This site on Phl p 11, a pollen allergen of timothy grass (Phleum pratense), posed a problem of mixed chemistry. Nonpolar side chains such as Phe and Leu lay among Arg, Lys and Glu, so a binder had to cover greasy surface while accommodating charges of both signs. All structures and outcomes here were predicted; none rests on measured binding.

Target sequence: DKGPGFVVTGRVYCDPCRAGFETNVSHNVQGATVAVDCRPFNGGESKLKAEATTDGLGWYKIEIDQDHQEEICEVVLAKSPDTTCSEIEEFRDRARVPLTSNNGIKQQGIRYANPIAFFRKEPLKECGGILQAYDLRDAPETP

Starting antibody Fv: VH: QVQLVQSGAEVKKPGASVKVSCKAFGYTFTSSAMHWVRQAPGQGLEWVGWIIPIIGKTNYAQKFQGRVTMTRDTSISTAYMELSRLRSDDTAVYYCARAPSGDLLLAIWGQGTMVTVSS VL: DIQMTQSPSSVSASVGDRVTIACRASESDIYELNWYQQRPGKAPQLLIYAIFRLKSGVPSRFSGSGSGTDFTLTINSLQPEDFATYYCQQGDSLPVTFGGGTKLEIK

Here is the predicted structure of the unmutated complex.
Amino acid sequence: DKGPGFVVTGRVYCDPCRAGFETNVSHNVQGATVAVDCRPFNGGESKLKAEATTDGLGWYKIEIDQDHQEEICEVVLAKSPDTTCSEIEEFRDRARVPLTSNNGIKQQGIRYANPIAFFRKEPLKECGGILQAYDLRDAPETP
Amino acid sequence: QVQLVQSGAEVKKPGASVKVSCKAFGYTFTSSAMHWVRQAPGQGLEWVGWIIPIIGKTNYAQKFQGRVTMTRDTSISTAYMELSRLRSDDTAVYYCARAPSGDLLLAIWGQGTMVTVSS
Amino acid sequence: DIQMTQSPSSVSASVGDRVTIACRASESDIYELNWYQQRPGKAPQLLIYAIFRLKSGVPSRFSGSGSGTDFTLTINSLQPEDFATYYCQQGDSLPVTFGGGTKLEIK
């Protein structure tokens, strides 16, 4: 069997309302830097594994060589080139890389991580109305 | 340095009301939800409710519905919790806590405000 | 409402020990399980969020694990400063609910 690396892909956007999800005033962030950090399941220090930058549509691709079976890996925001939307919120700065279980998991092609976002320091003024509209859809708690 | 600074201790008689303030420093006040949690002496933590400062929307634990009102003044970055018709079992330390966007995660806590209800 | 049950309610251990604290939810599919440390006379502080993520500045001797309804906080090589009460909390649905707490006493 060939070496079972995989490609992690996902999207980076600007969340100008600090909603915690994408809204109609969000936009893709080109040129953002992301990294993959991994740490052991049983505790211990995280290690940087790879970095990438996002394309014109806000997508990144990171090739990961194998041997992460005993680790939790996450894609972590590092830097935004967009000075109007460059804030990283510590508790919303990363997405888990989907891990395969060892019961029937085979070599992988592409793994999609959830979208992650930079924030504006201050929400846009129209965000109150925008957030109320999304709240009426039983969305998760939003600021 | 994100910080929440609460108003001072209060002593109240049964039947009165108390209003506790929580002033935010070091972040944009309207960017995060504010939760209130209380802790009776020697007891665990009990969620009271939250407010989303940008829109003023609130959600209260059922136990407090009808007795608690949460408000905010965005011009001074301050959240308030008012509890009415106080009884002795409302004696507790009341904390405010900041949640990051889109989470029910109580990431940063105020120092607490002791409210004592006694006759 | 999602009820959170912690065990044990207290534990006594020595410096250097490995300590495990359990938290059980009354409903499955808990993804936002958080742990807080409260030292005597102080406000609670976030220790672990989203089951396994350490808050910045928390020593790596702390770890969180679990899924479904059963979750664990583990402290490897217990230190004197770990004397505190620990609370789990689910952040998946309103109302926010906490476990009853586990008081860790250092012999």

Binder residues carry HC (heavy chain) or LC (light chain), and unprefixed numbered residues are the target's. Numbering is sequential along each chain, not by an antibody scheme. Each mutant was made from the best design so far, and mutations were carried forward only where stated.

## Mutant 1

With HC Leu104 to Gln, the complex was predicted to stay about as stable as before. Neither side chain made steady target contact from this CDR-H3 position, which probably made its polarity unimportant here.

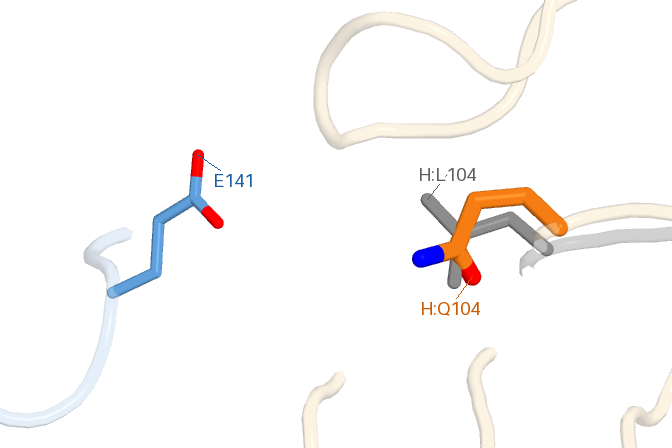
HC Leu104 to Gln near Glu141, with the old side chain gray, the new one orange and target residues blue. In every panel, a dashed line is a polar contact in that particular model; only those that persist from model to model count as bonds in the text.

## Mutant 2

Versus the best design so far, HC Arg98 to Lys with HC Ala107 to Trp was predicted to bind far more weakly. The arginine had formed a salt bridge with Glu89, and the alanine had rested against Phe91. The mutant could not be placed reliably. Tryptophan may have crowded Phe91, but neither mutation was tested alone.

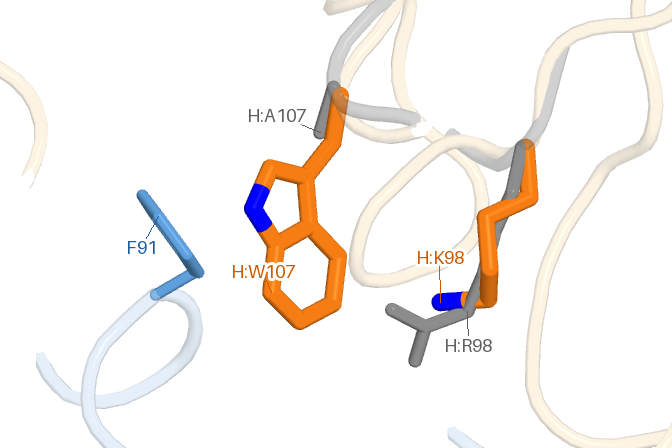
HC Arg98 to Lys and HC Ala107 to Trp with Phe91, the old binder overlaid on the new pose.

## Mutant 3

Carrying HC Ile52 to Met, the antibody was expected to bind less readily. The longer methionine reached Leu136 and Arg137, where isoleucine had lacked a steady partner. However, the binder shifted and HC Thr28 lost its hydrogen bond to the Lys121 backbone, suggesting that losses elsewhere outweighed the local gain.

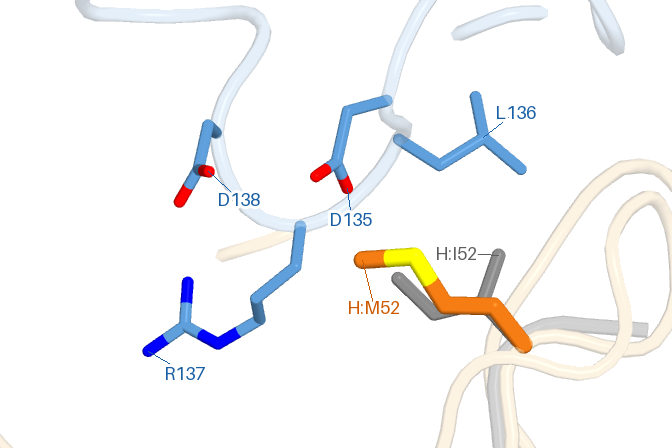
HC Ile52 to Met with Leu136 and Arg137, the old binder overlaid on the new pose.

## Mutant 4

HC Asp103 to Ser left the predicted hold on the target about as it was. A salt bridge with Arg92 gave way to a backbone hydrogen bond to Glu141, and contacts appeared with Thr142 and Pro143. These may have offset the lost charge pair.

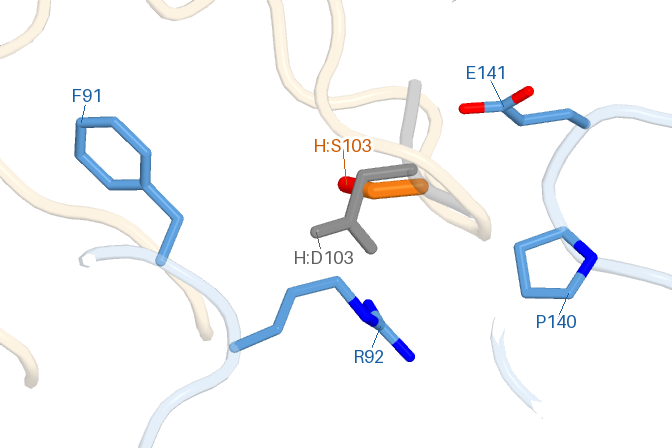
HC Asp103 to Ser near Arg92 and Glu141.

## Mutant 5

Owing to HC Ala107 to Lys, the modelled complex weakened greatly. Alanine had sat against Phe91, and with lysine no dependable pose emerged. A long, charged side chain probably fitted poorly beside that aromatic ring.

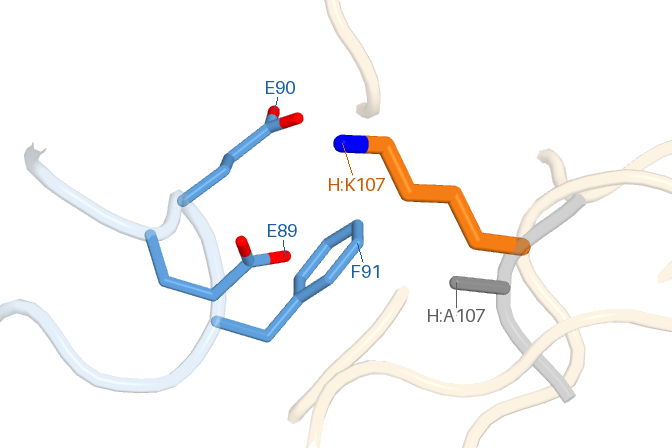
HC Ala107 to Lys with Glu89, Glu90 and Phe91.

## Mutant 6

The HC Ile55 to Asn mutant was predicted to be a weaker binder than the best design so far. Isoleucine had covered Gly128 and Gln132 on a target helix, whereas the mutant's placement was uncertain. The helix face seemed to prefer a nonpolar partner.

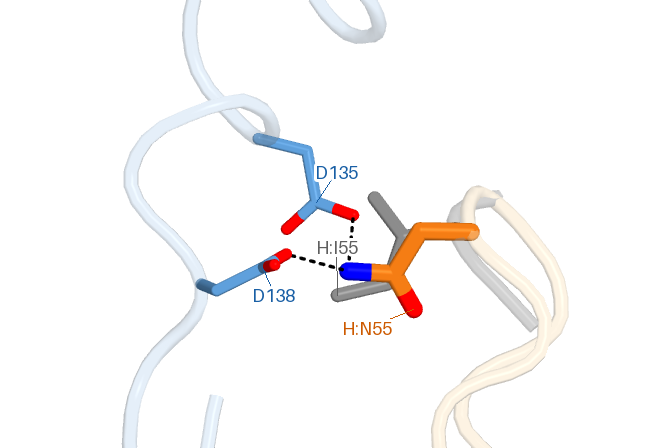
HC Ile55 to Asn with Asp135 and Asp138, the old binder overlaid on the new pose.

## Mutant 7

With HC Ser101 to Asn and HC Gly102 to Leu, the antibody was expected to bind far more readily, and both mutations were carried forward. Asparagine kept serine's hydrogen bond to the Arg18 backbone and added contact with Gly20 and Phe119. Where glycine had only grazed the target, leucine lay against Ala19 and Leu131 and formed a main-chain hydrogen bond with the Ala19 backbone. Filling this space probably helped, though each mutation's share was unknown.

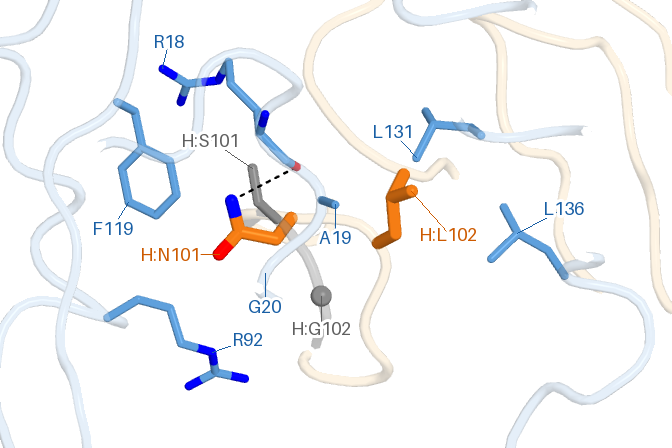
HC Ser101 to Asn and HC Gly102 to Leu among Arg18, Ala19, Phe119 and Leu131.

## Mutant 8

HC Asn101 to Gly with HC Leu102 to Val left the computed hold looser. The smaller residues merely brushed the Arg18 loop, both hydrogen bonds and the packing against Phe119 and Leu131 disappeared, and the binder moved. This supported the idea that the pair needed enough reach to fill the space.

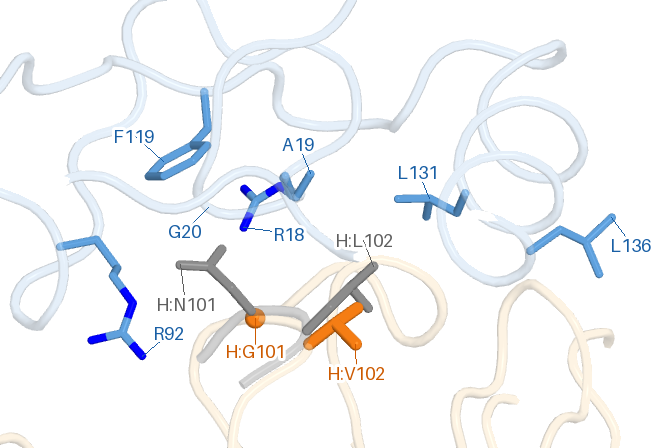
HC Asn101 to Gly and HC Leu102 to Val among Arg18, Ala19, Phe119 and Leu131.

## Mutant 9

After HC Thr28 to Ile and HC Leu104 to Gln, the complex was predicted to remain about as stable. Isoleucine exchanged a hydrogen bond to the Lys121 backbone for packing against that residue, and glutamine reached the Ala139 backbone. The pose shifted and HC Ile55 left Gln132, so gains and losses may have cancelled.

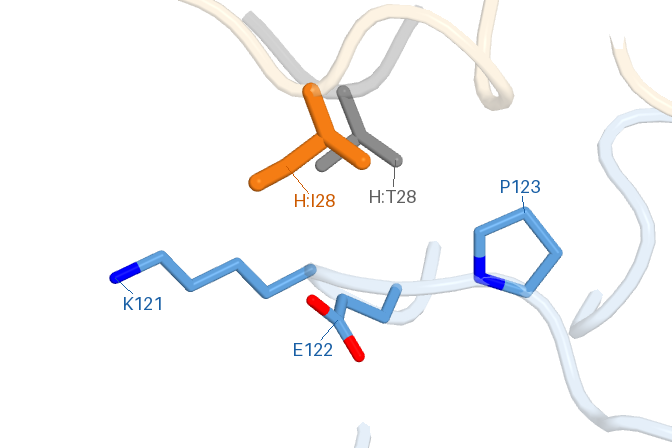
HC Thr28 to Ile beside Lys121, Glu122 and Pro123.

## Mutant 10

Versus the best design so far, HC Thr28 to Ile alone was predicted to bind slightly more strongly, and it was carried forward. Isoleucine again gave up the hydrogen bond and lay along Lys121 and Glu122, whose aliphatic stems can suit a nonpolar neighbour. Elsewhere, contacts with Ala139 and Pro140 formed while salt bridges to Glu89 and Arg92 broke, leaving the source of the small gain uncertain.

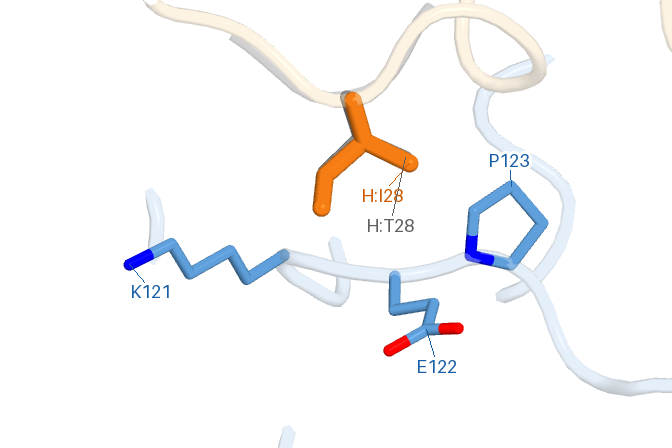
HC Thr28 to Ile with Lys121, Glu122 and Pro123.

## Mutant 11

Bearing HC Leu104 to Gln and HC Ala107 to Thr, the antibody was expected to bind less readily. Glutamine only skimmed Ala139, where leucine had packed, and HC Asn101 lost its bond to the Arg18 backbone. Threonine still met Phe91, but its branched, polar side chain may have suited the ring less well than alanine.

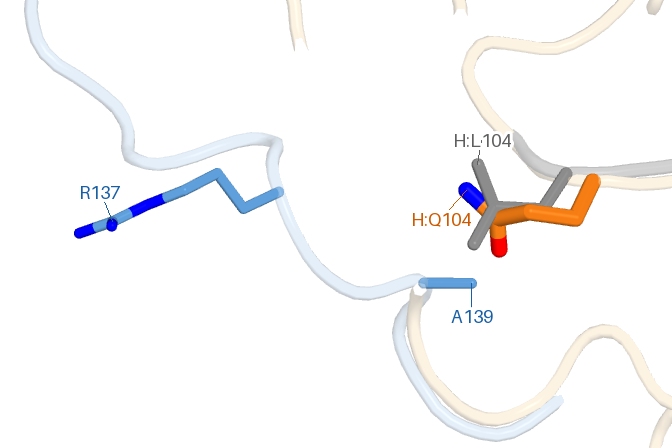
HC Leu104 to Gln near Arg137 and Ala139.

## Mutant 12

HC Leu102 to Phe with LC Tyr49 to Ile left the predicted hold far looser. Phenylalanine still touched Leu131, but the backbone pairing moved from Ala19 to Arg18 and the pose shifted. Isoleucine retained contact with Phe91 but lacked tyrosine's hydroxyl for bonding to the Glu90 backbone. Either mutation could have been responsible.

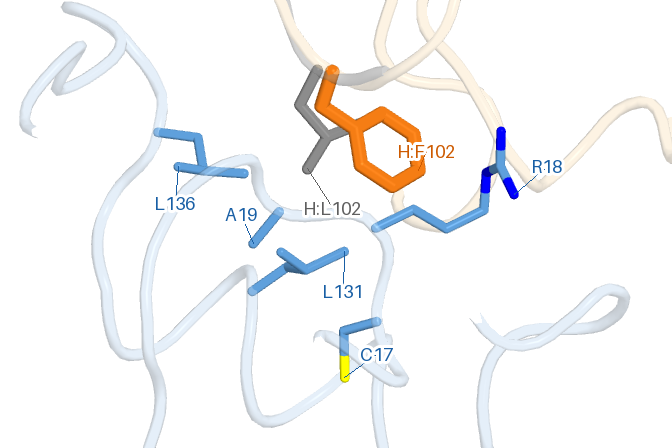
HC Leu102 to Phe among Arg18, Ala19 and Leu131.

## Mutant 13

Owing to HC Asp103 to Ser and HC Leu104 to Gln, the modelled complex strengthened, and both were carried forward. Serine surrendered the Arg92 salt bridge, while glutamine traded packing against Ala139 for a hydrogen bond to the Arg137 backbone. HC Leu102 lost its backbone bond with Ala19 but reached Leu136, and LC Ser93 bonded to Asp138. Each mutation had been neutral in the starting design, so the benefit probably depended on their pairing or on the mutations already adopted.

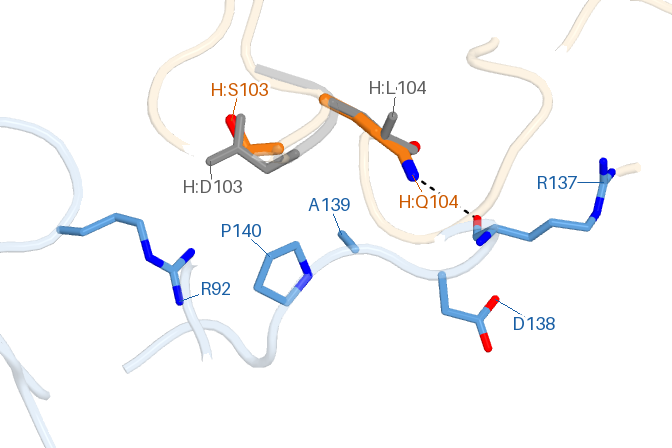
HC Asp103 to Ser and HC Leu104 to Gln near Arg92, Arg137, Ala139 and Pro140.

## Mutant 14

Against the best design so far, HC Pro100 to Leu with LC Ser56 to Phe was predicted to be much the weaker binder. Both positions kept their contacts along Glu89 to Phe91, and leucine added Arg92, so local contacts did not explain the drop. Farther away, CDR-H2 lost packing against Pro123 and Leu131.

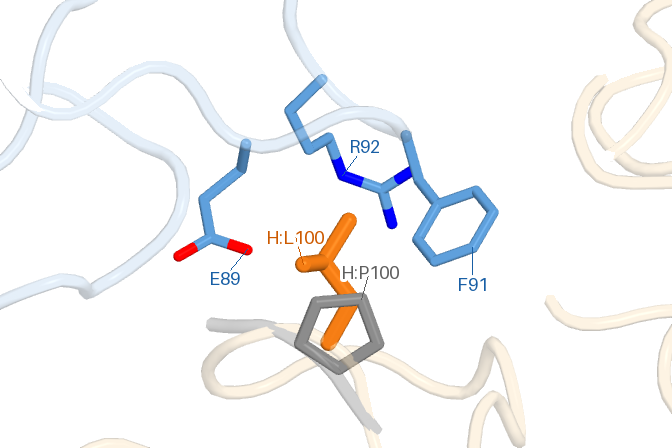
HC Pro100 to Leu beside Glu89, Phe91 and Arg92.

## Mutant 15

With HC Ile28 to Trp and LC Arg53 to Tyr, the antibody was expected to bind far less readily. Tryptophan kept Glu122 but touched Pro123 instead of Lys121. Tyrosine lay against Glu74 and Arg94 but could not replace arginine's salt bridge with Glu74. Lost charge pairing or tryptophan's bulk may have been the cause.

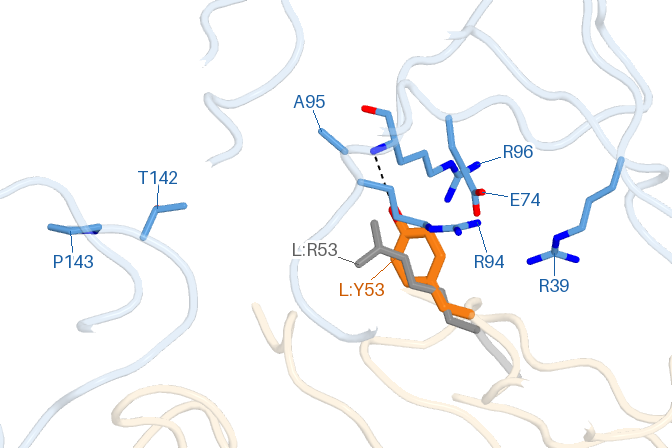
LC Arg53 to Tyr near Glu74, Arg94 and Arg96.

## Mutant 16

HC Lys57 to Tyr with LC Phe52 to Arg left the computed hold far looser, with no trustworthy pose. Lysine had bonded to the Tyr134 backbone, and phenylalanine had covered Ile72, Glu74 and Arg96. A new positive charge near Arg39 and Arg96 may have been repelled, although that mutation was not isolated.

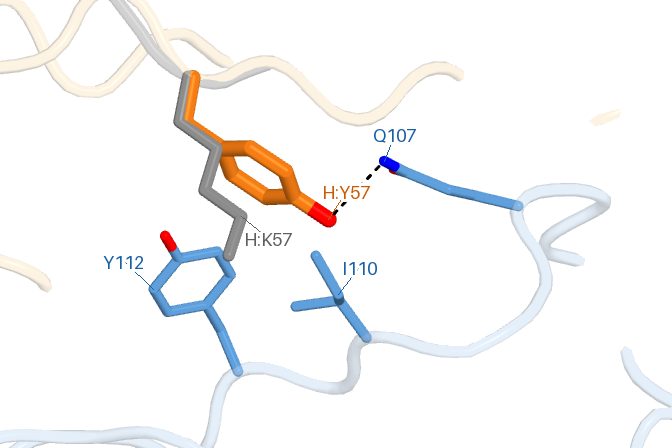
HC Lys57 to Tyr with Gln107, Ile110 and Tyr112, the old binder overlaid on the new pose.

## Mutant 17

Owing to LC Arg53 to Lys and LC Ser56 to Lys, the predicted complex weakened sharply. LC Lys56 preserved the backbone bond to Glu90, but LC Lys53 lost the Glu74 salt bridge despite keeping its charge. Arginine's reach and geometry may have mattered, though the second lysine could also have contributed.

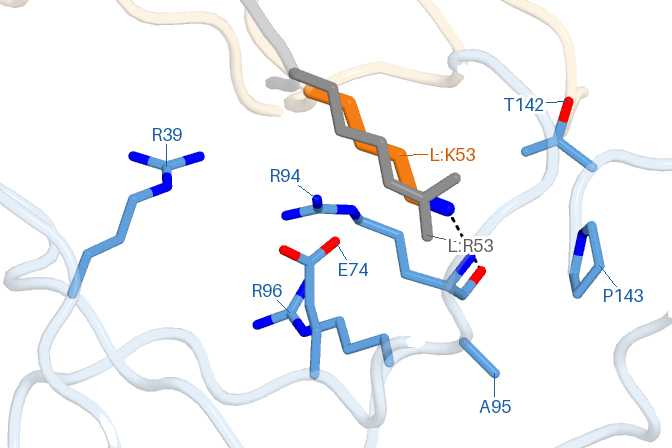
LC Arg53 to Lys near Glu74, Arg94 and Thr142.

## Mutant 18

The HC Ile28 to Tyr mutant was predicted to bind about as well as the best design so far. Tyrosine rested on Lys121 and Glu122 just as isoleucine had, suggesting room for a ring but no reward for it.

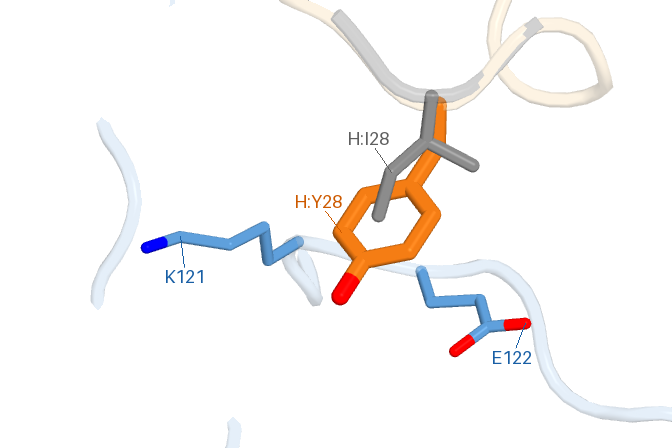
HC Ile28 to Tyr beside Lys121 and Glu122.

## What the predictions favored

Mutant 13 was the best overall and was predicted to bind far better than the starting design. It carried HC Thr28 to Ile, HC Ser101 to Asn, HC Gly102 to Leu, HC Asp103 to Ser and HC Leu104 to Gln, and its interface was modelled with confidence.

Final sequence: VH: QVQLVQSGAEVKKPGASVKVSCKAFGYIFTSSAMHWVRQAPGQGLEWVGWIIPIIGKTNYAQKFQGRVTMTRDTSISTAYMELSRLRSDDTAVYYCARAPNLSQLLAIWGQGTMVTVSS VL: DIQMTQSPSSVSASVGDRVTIACRASESDIYELNWYQQRPGKAPQLLIYAIFRLKSGVPSRFSGSGSGTDFTLTINSLQPEDFATYYCQQGDSLPVTFGGGTKLEIK

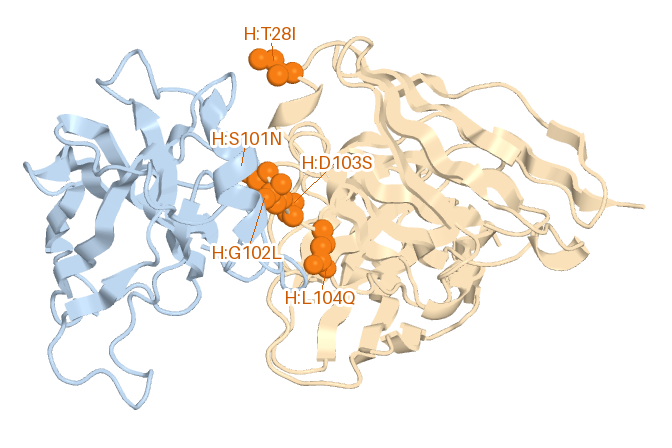
The final complex, with the target pale blue, the binder pale orange and side chains that differ from the start as orange spheres.

Above all, the predictions favored a CDR-H3 that combined packing with hydrogen bonds to the target backbone: an amide at HC Asn101 for Arg18, and an aliphatic side chain at HC Leu102 spanning Ala19, Leu131 and Leu136. With those present, the neutral polar pair HC Ser103 and HC Gln104 was preferred to keeping the Arg92 salt bridge.

Around Phe91, they favored retaining compact HC Pro100 and HC Ala107 and aromatic LC Tyr49. Nonpolar HC Ile55 suited the helix, and HC Ile28 added a little. HC Lys57, LC Phe52 and the LC Arg53 salt bridge to Glu74 also looked worth preserving, although, as for HC Pro100 and LC Tyr49, the evidence came only from double mutants.

The predictions argued against bulk or charge at HC Ala107, a polar replacement for HC Ile55, methionine at HC Ile52, and shrinking HC Asn101 and HC Leu102 together.